Nanobody substitutions against a bacterial ParE-like toxin

An aspartate on a helix stood out at this site, a negative charge beside a hydrophobic patch of leucine, isoleucine, tryptophan and phenylalanine. It belonged to the target, a bacterial ParE-like toxin domain-containing protein, and the binder was a 126-residue nanobody. Every structure and every effect on binding described here was computed rather than measured.

Target sequence: MKHYTSSDFWELYWKLPIEIRELADKNYELLKENPRHPSIRLKRIEELWSARVGQNYRVIGIDAPDGIQWIWIGSHADYDKFIA

Starting nanobody: QVQLVESGGGLVQPGGSLRLSCAASGFRFDLLAMNWVRQPPGKGLEWVSGIGITSSRTTYADSVEGRFTIIRDNDKKMVYLQMTSLKTEDTAVYYCAKDKRYSNGISRNPSNLDSEGQGTQVTVSS

A model of the two together, with the target as the first chain:
Amino acid sequence: MKHYTSSDFWELYWKLPIEIRELADKNYELLKENPRHPSIRLKRIEELWSARVGQNYRVIGIDAPDGIQWIWIGSHADYDKFIA
Amino acid sequence: QVQLVESGGGLVQPGGSLRLSCAASGFRFDLLAMNWVRQPPGKGLEWVSGIGITSSRTTYADSVEGRFTIIRDNDKKMVYLQMTSLKTEDTAVYYCAKDKRYSNGISRNPSNLDSEGQGTQVTVSS
């Protein structure tokens, strides 16, 4: 499974606190090693993918031909506004 | 139910300005690129401008670049088109459109867009 990131994802990423950016980087490495790592909580929601970055942040992805393209990162509160 | 409600059109002289608004509901607005398309009299739809899921990724058709500005407000679920230096060639019905699918870019092709509203008429004449 391959992972890609969009320009919009990176724009949102750079607005995050440095601690969260560092945690996102760590979680990306964990995701590549083990998609089922307990800290990641990778799941599918309709046509979207969801994963955790710590307790209070989330990422959203879409299908790519050979994996997932991540298009959004932000707070859990913002995530709940349009996923829940 | 997906809803796109356009407003702000009108009659204006060449060189004038207008601001179009689009109120969106019924879909995950924050995760989709948004676009303006237009239909000039007797012609098909043409793409005008698009904005990615963030406000800083914008694109424009060559014919409007430098004169039009697309803006989005995700908190209000609104898209705007600020038009300046209007020309008679800008006369058209303007439609707000969402991409049919989530993607990493702005579609730019009317066939990949959903323009579900009634549109708003812009008429530029002396």

Numbering ran sequentially along each chain, without an antibody scheme. In the starting model, the binder's first loop, CDR1, placed Leu31 against target Ile60, Trp72 and Phe82, and paired Arg28 with target Glu46. CDR2, including positions 52 to 57, faced the target helix carrying Ser7, Asp8, Glu11 and Leu12. CDR3 reached the target's strands through Tyr102 and Asn104. Each variant was made from the working design, meaning the best one so far.

1. The binder with Y102L was a weaker predicted hit than the starting design. Tyr102 had rested against target Glu47, Leu48 and Ile62, whereas leucine found no lasting contact. The pose shifted, costing Arg28 its packing against target Phe82 and Asn104 its packing against target Gln69. The broad ring probably spanned a surface that leucine could not.

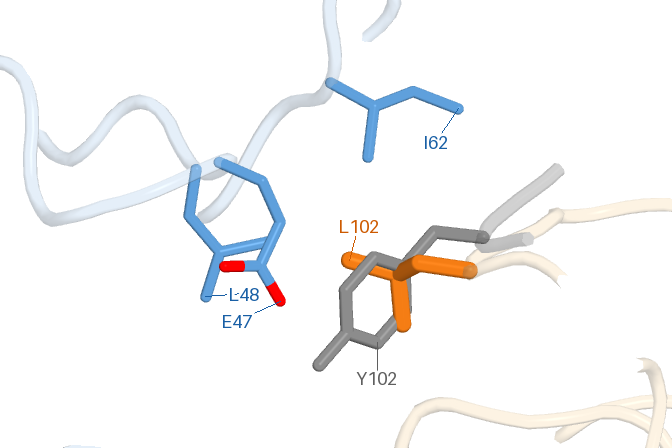
Y102L beside target Glu47, Leu48 and Ile62, with the old side chain gray, the new one orange and target residues blue. Throughout, dashed lines are the polar contacts of just the one model drawn; the text follows the consensus of the predictions, so the two can differ.

2. By the model's reckoning, R28W+D30I+L31Y was a weaker binder than the working design. All three original residues had met target Phe82, and Arg28 had also formed a salt bridge with Glu46. The more hydrophobic CDR1 gave no reliable placement, so neither its contacts nor the substitution responsible could be identified.

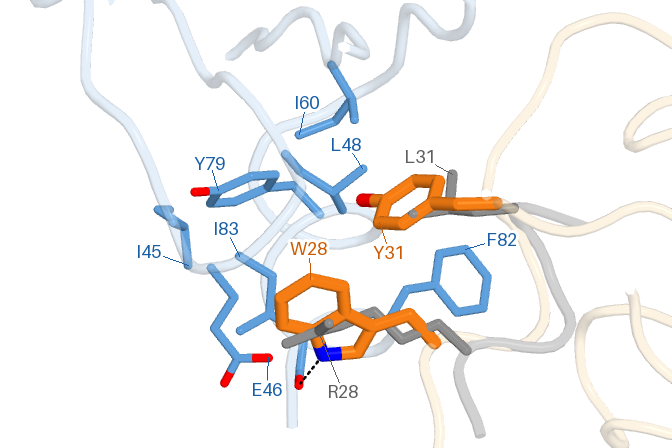
L31Y and R28W near target Glu46, Leu48, Ile60 and Phe82.

3. Logged R28N+R57K+Y102P, for which predicted affinity worsened. Asn28 only grazed target Leu48 and Phe82, giving up the Glu46 salt bridge, and Pro102 kept only Leu48 among the tyrosine's partners. Lys57 preserved the salt bridge to target Asp8, making the other two substitutions the likelier causes.

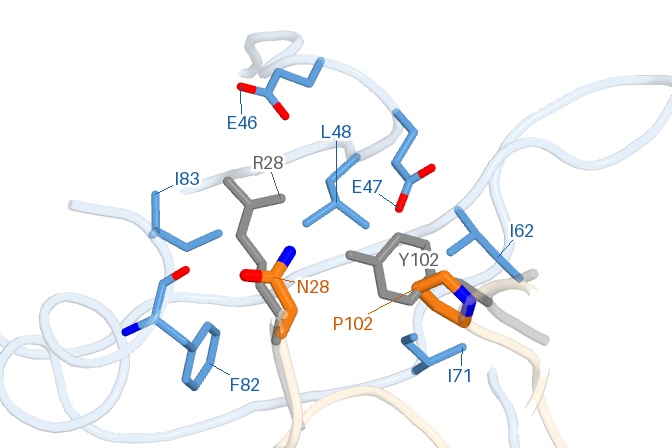
R28N and Y102P near target Glu46, Glu47, Leu48, Ile62 and Phe82.

4. Against the target, T54Y+N104D performed far worse than the working design in the prediction. Thr54 had hydrogen-bonded to target Asp8 and Glu11, and Asn104 to Gln69. The variant could not be positioned with confidence. Crowding of the helix by tyrosine was plausible, but inseparable from the effect of the new charge at 104.

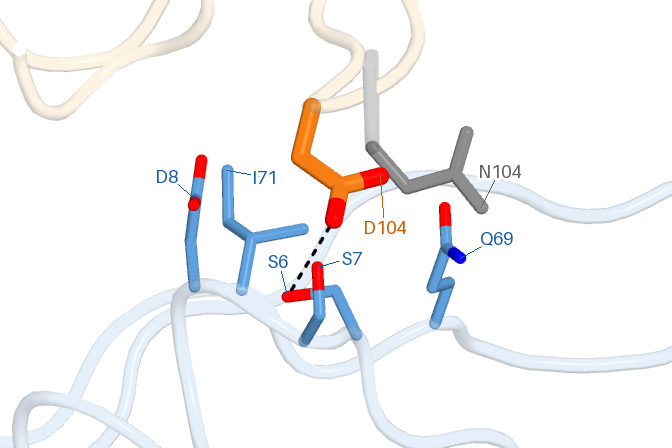
N104D near target Ser6, Gln69 and Ile71.

5. G52S was predicted to be beneficial for binding and was carried forward. Glycine had only brushed target Asp8, while serine hydrogen-bonded to it. Ser56 and the Thr54 backbone also gained bonds to Asp8, although Thr54 lost its bond to Glu11. The small hydroxyl apparently helped CDR2 gather its donors around the carboxylate.

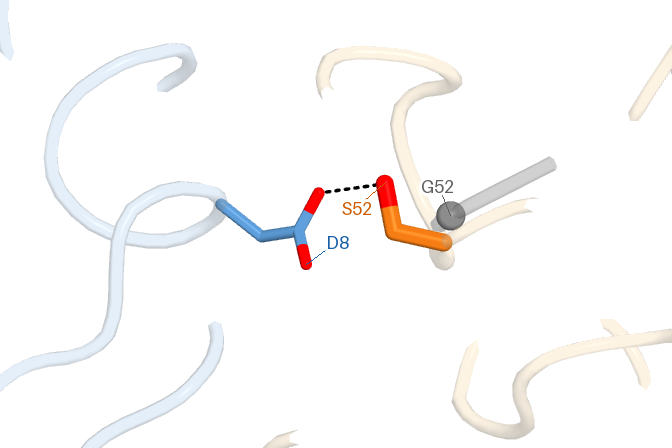
G52S beside target Asp8.

6. The binder with D30Y+L31V was a weaker predicted hit than the working design. Tyr30 kept contact with target Phe82 and added Lys81, but Val31 merely skimmed the patch where leucine had nestled against Ile60, Trp72 and Phe82. Binder Arg57 also lost its bonds to Ser7 and Asp8. Valine's shorter reach was a likely cause, though not an isolated one.

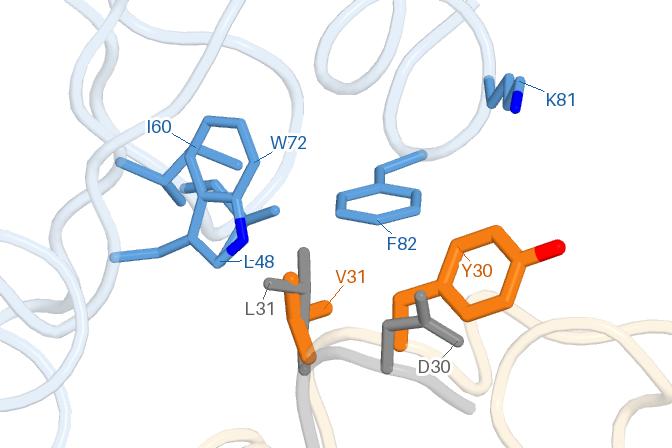
L31V and D30Y near target Ile60, Trp72, Lys81 and Phe82.

7. The model rated S56A+R57E a stronger binder, and it became the working design. Ala56 exchanged a hydrogen bond to target Asp8 for close contact with Ser7 and Asp8. Glu57 gave up arginine's salt bridge to Asp8 but still bonded to Ser7, and the Ile53 backbone gained a bond to Asp8. A closer fit of the loop may have outweighed the lost charge pair, with neither substitution separately credited.

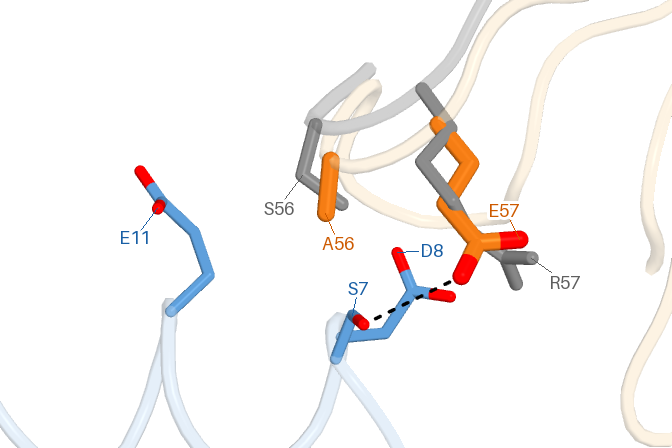
S56A and R57E near target Ser7, Asp8 and Glu11.

8. Logged D30G+A33V+I53L, for which computed affinity improved, and all three were kept. Leu53 retained the backbone bond to target Asp8 and newly reached Ile71. Gly30 nearly withdrew from target Phe82, and position 33 had no stable target contact before or after. The added hydrophobic contact was one possible explanation, and a change in CDR1 shape another.

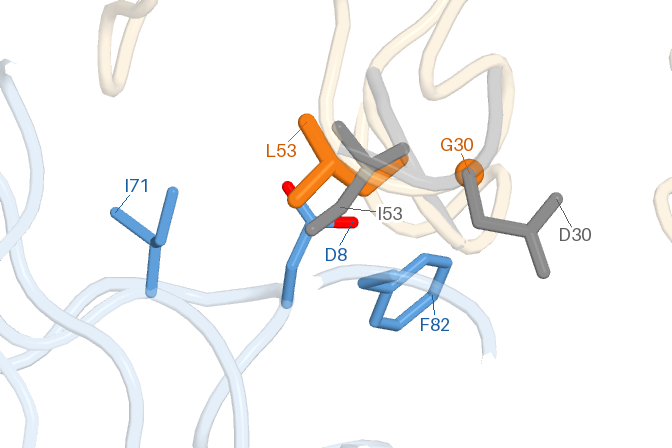
I53L and D30G near target Asp8, Ile71 and Phe82.

9. In the model, N104A performed better against the target and joined the working design. Alanine still lay against target Gln69 but lacked asparagine's hydrogen bond to it. The contacts did not explain the gain. Possibly that bond had not repaid the cost of stripping water from the amide.

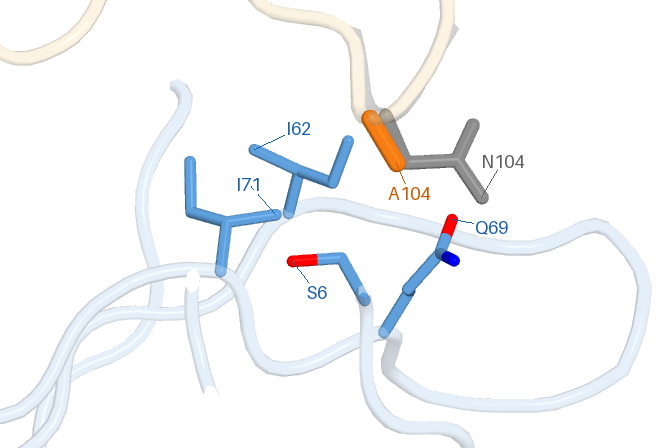
N104A near target Ser6, Ile62, Gln69 and Ile71.

10. S52L+T54H+E57N was predicted to be highly detrimental relative to the working design. Leu52 and His54 still touched target Asp8, but the hydroxyl bonds to it were gone. Asn57 bonded to Asp8 and Glu11 instead of Ser7, and Ala56 lost its hold on the helix. Larger residues at 52 and 54 may have disrupted the close fit around the aspartate.

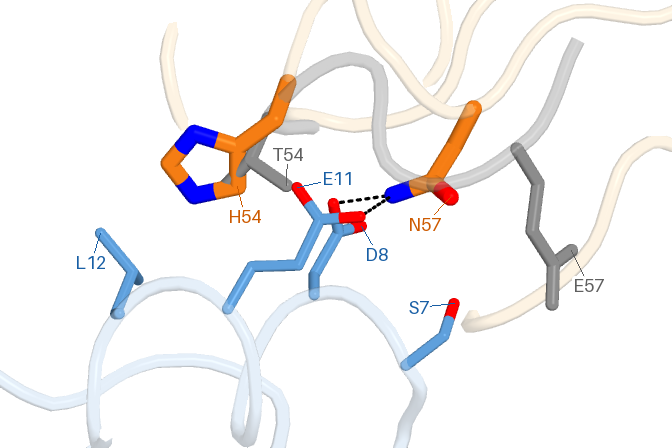
T54H and E57N near target Ser7, Asp8, Glu11 and Leu12.

11. The binder with T54V+A56S+S103N was a comparable predicted hit, and the working design stayed unchanged. Val54, shaped much like threonine, retained the packing and backbone bond but lost the side-chain bond to target Asp8. Ser56 added hydrogen bonds to Ser7 and Asp8, perhaps compensating. Position 103 remained at the fringe of target Ile62.

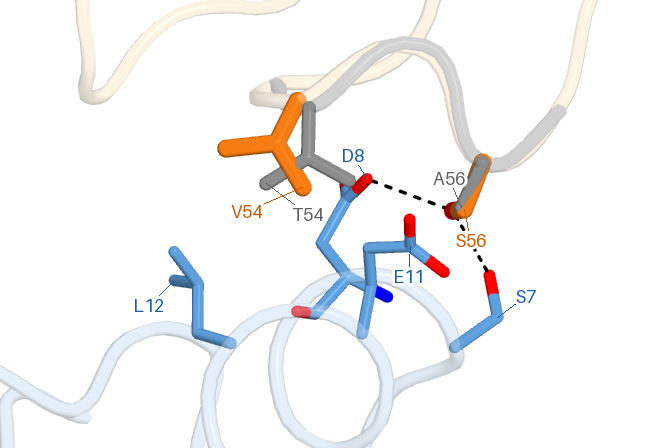
T54V and A56S near target Ser7, Asp8, Glu11 and Leu12.

12. By the model's reckoning, L31K was a far weaker binder than the working design. Leucine had sat against target Ile60, Trp72 and Phe82, and with lysine no trustworthy pose emerged. These nonpolar side chains probably offered too little in return for burying a charge.

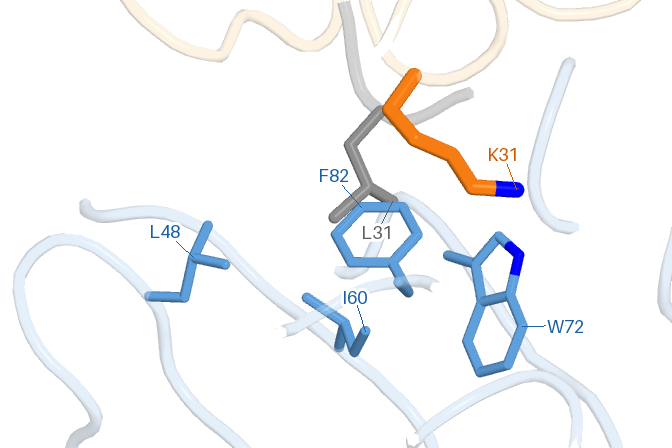
L31K near target Leu48, Ile60, Trp72 and Phe82.

13. Logged T54R, for which predicted affinity worsened sharply. Arginine kept the backbone bond to target Asp8 but lost threonine's side-chain bond and its contact with Glu11. It also came close to target Lys15. Despite the acidic residues nearby, excess length and repulsion from that lysine probably counted against it.

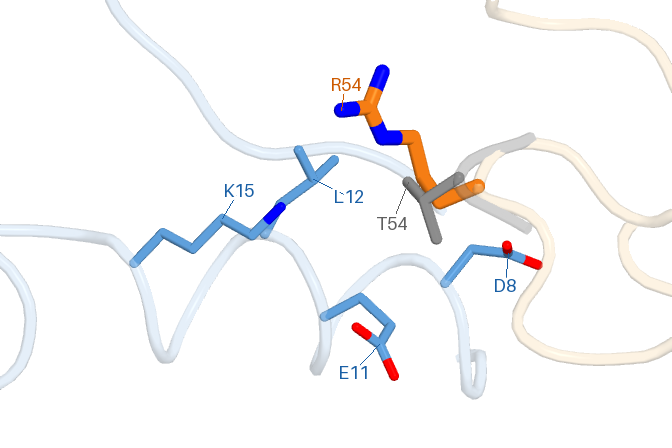
T54R near target Asp8, Glu11, Leu12 and Lys15.

14. Against the target, G30M+L31Y+T54K was computed to perform far worse than the working design. It replaced both Leu31 on the hydrophobic patch and Thr54 on the helix, and no dependable pose remained to interpret. Lysine may have shared arginine's difficulty at 54, but the three effects could not be separated.

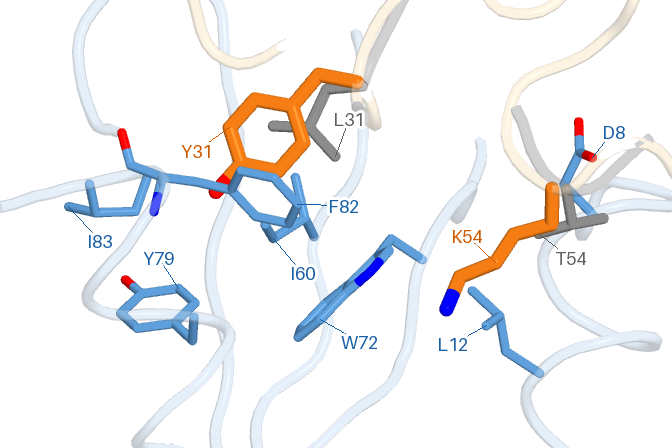
L31Y and T54K, laid onto the earlier design's pose, near target Asp8, Leu12, Trp72 and Phe82.

15. L31Y alone was predicted to be highly detrimental to binding. Tyrosine kept leucine's partners and added target Leu48 and Ile83, while binder Asp75 gained a salt bridge to Lys81. However, Arg28 moved onto target Ile83, losing both its packing against Phe82 and its bond to that residue's backbone. The larger ring seemed to unseat CDR1 despite touching more of the target.

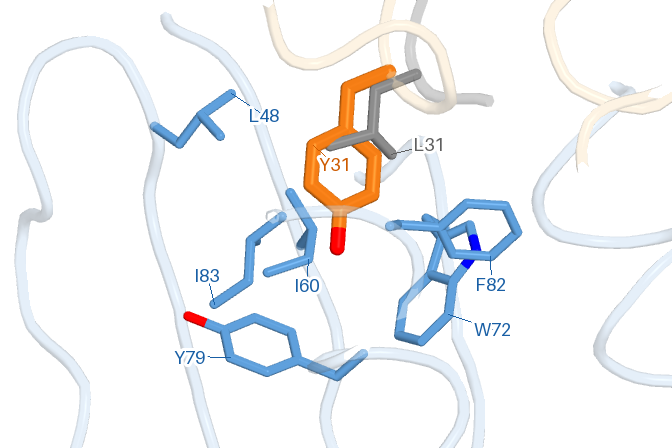
L31Y near target Leu48, Ile60, Trp72, Phe82 and Ile83.

16. The binder with L31M was a weaker predicted hit than the working design. Methionine met target Leu48, Ile60 and Phe82 but missed Trp72, and Arg28 again shifted its packing from Phe82 to Ile83. The loss was milder than with lysine or tyrosine, suggesting that a medium-sized nonpolar residue suited the patch and that leucine's branched shape suited it best.

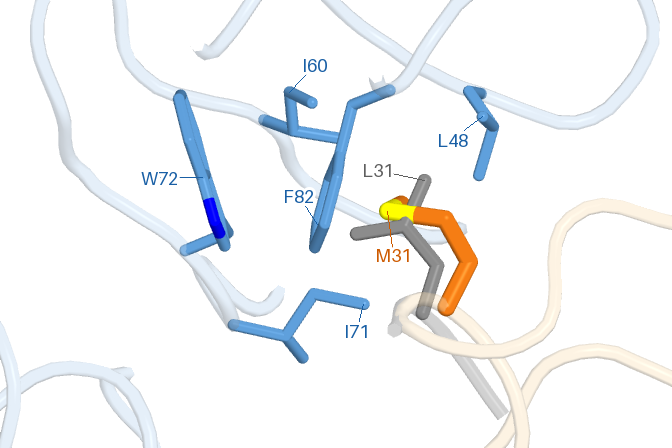
L31M near target Leu48, Ile60, Trp72 and Phe82.

17. The model judged T54V+A56S+E57S a weaker binder than the working design. Val54 stayed against the helix without any hydrogen bond to target Asp8, Ser56 made only glancing contact, and Ser57 let go of Ser7. Since T54V+A56S had been tolerated in variant 11, Glu57 probably helped seat the loop, although that variant also carried S103N.

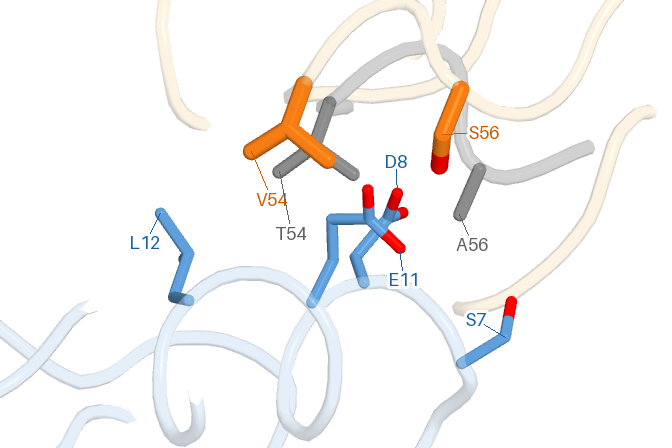
T54V and A56S beside target Ser7, Asp8, Glu11 and Leu12.

18. Logged L53I, for which predicted affinity was about maintained, and Leu53 stayed. Restoring isoleucine removed the contact with target Ile71 but preserved the packing and backbone bond at Asp8. The Ile71 contact therefore seemed dispensable, and the gain in variant 8 may have owed more to D30G, A33V or both.

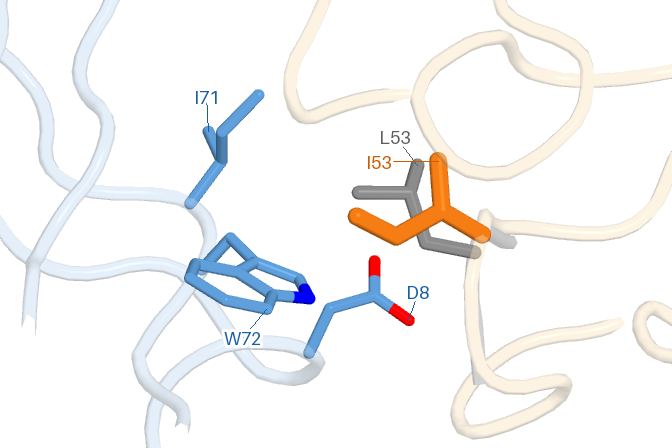
L53I near target Asp8, Ile71 and Trp72.

19. In the prediction, S52R performed far worse than the working design. In place of serine's hydrogen bond, arginine formed a salt bridge with target Asp8 and a bond to Ser7. Meanwhile Ala56 lost its contacts with both and met Glu11, and Leu53 left Ile71. The long side chain probably displaced the loop at a cost the charge pair could not recover.

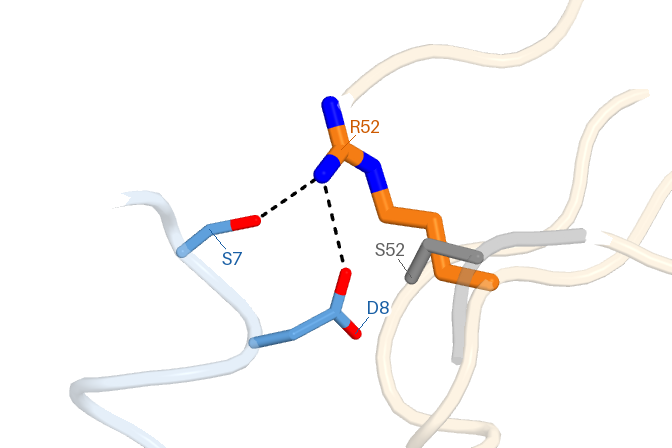
S52R beside target Ser7 and Asp8.

The best design overall was variant 9, carrying D30G+A33V+G52S+I53L+S56A+R57E+N104A. It was predicted to bind far better than the starting nanobody, and its interface was modelled with confidence.

Final nanobody: QVQLVESGGGLVQPGGSLRLSCAASGFRFGLLVMNWVRQPPGKGLEWVSGISLTSAETTYADSVEGRFTIIRDNDKKMVYLQMTSLKTEDTAVYYCAKDKRYSAGISRNPSNLDSEGQGTQVTVSS

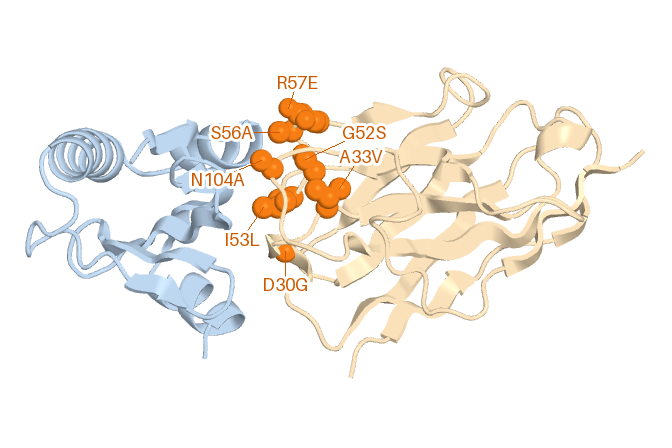
The final complex, with the target pale blue, the binder pale orange and side chains that differ from the start as orange spheres.

The predictions favored a compact CDR2 surrounding target Asp8 with neutral hydrogen-bond donors: the Ser52 and Thr54 hydroxyls and the backbone at 53 and 54. Ala56 lay against the helix, Glu57 bonded to target Ser7, and position 53 accepted leucine or isoleucine. On the hydrophobic patch, they favored Leu31 against target Ile60, Trp72 and Phe82, with Arg28 linking Glu46 and Phe82 alongside. In CDR3, they preferred aromatic Tyr102 across target Glu47, Leu48 and Ile62, and a small alanine at 104 beside Gln69.

The predictions argued against bulky residues at binder positions 52 and 54, positive charge near target Lys15, removal of the ring at 102, and every replacement tried for Leu31. An added salt bridge or a wider contact brought no predicted benefit when neighboring binder residues lost their places on the target.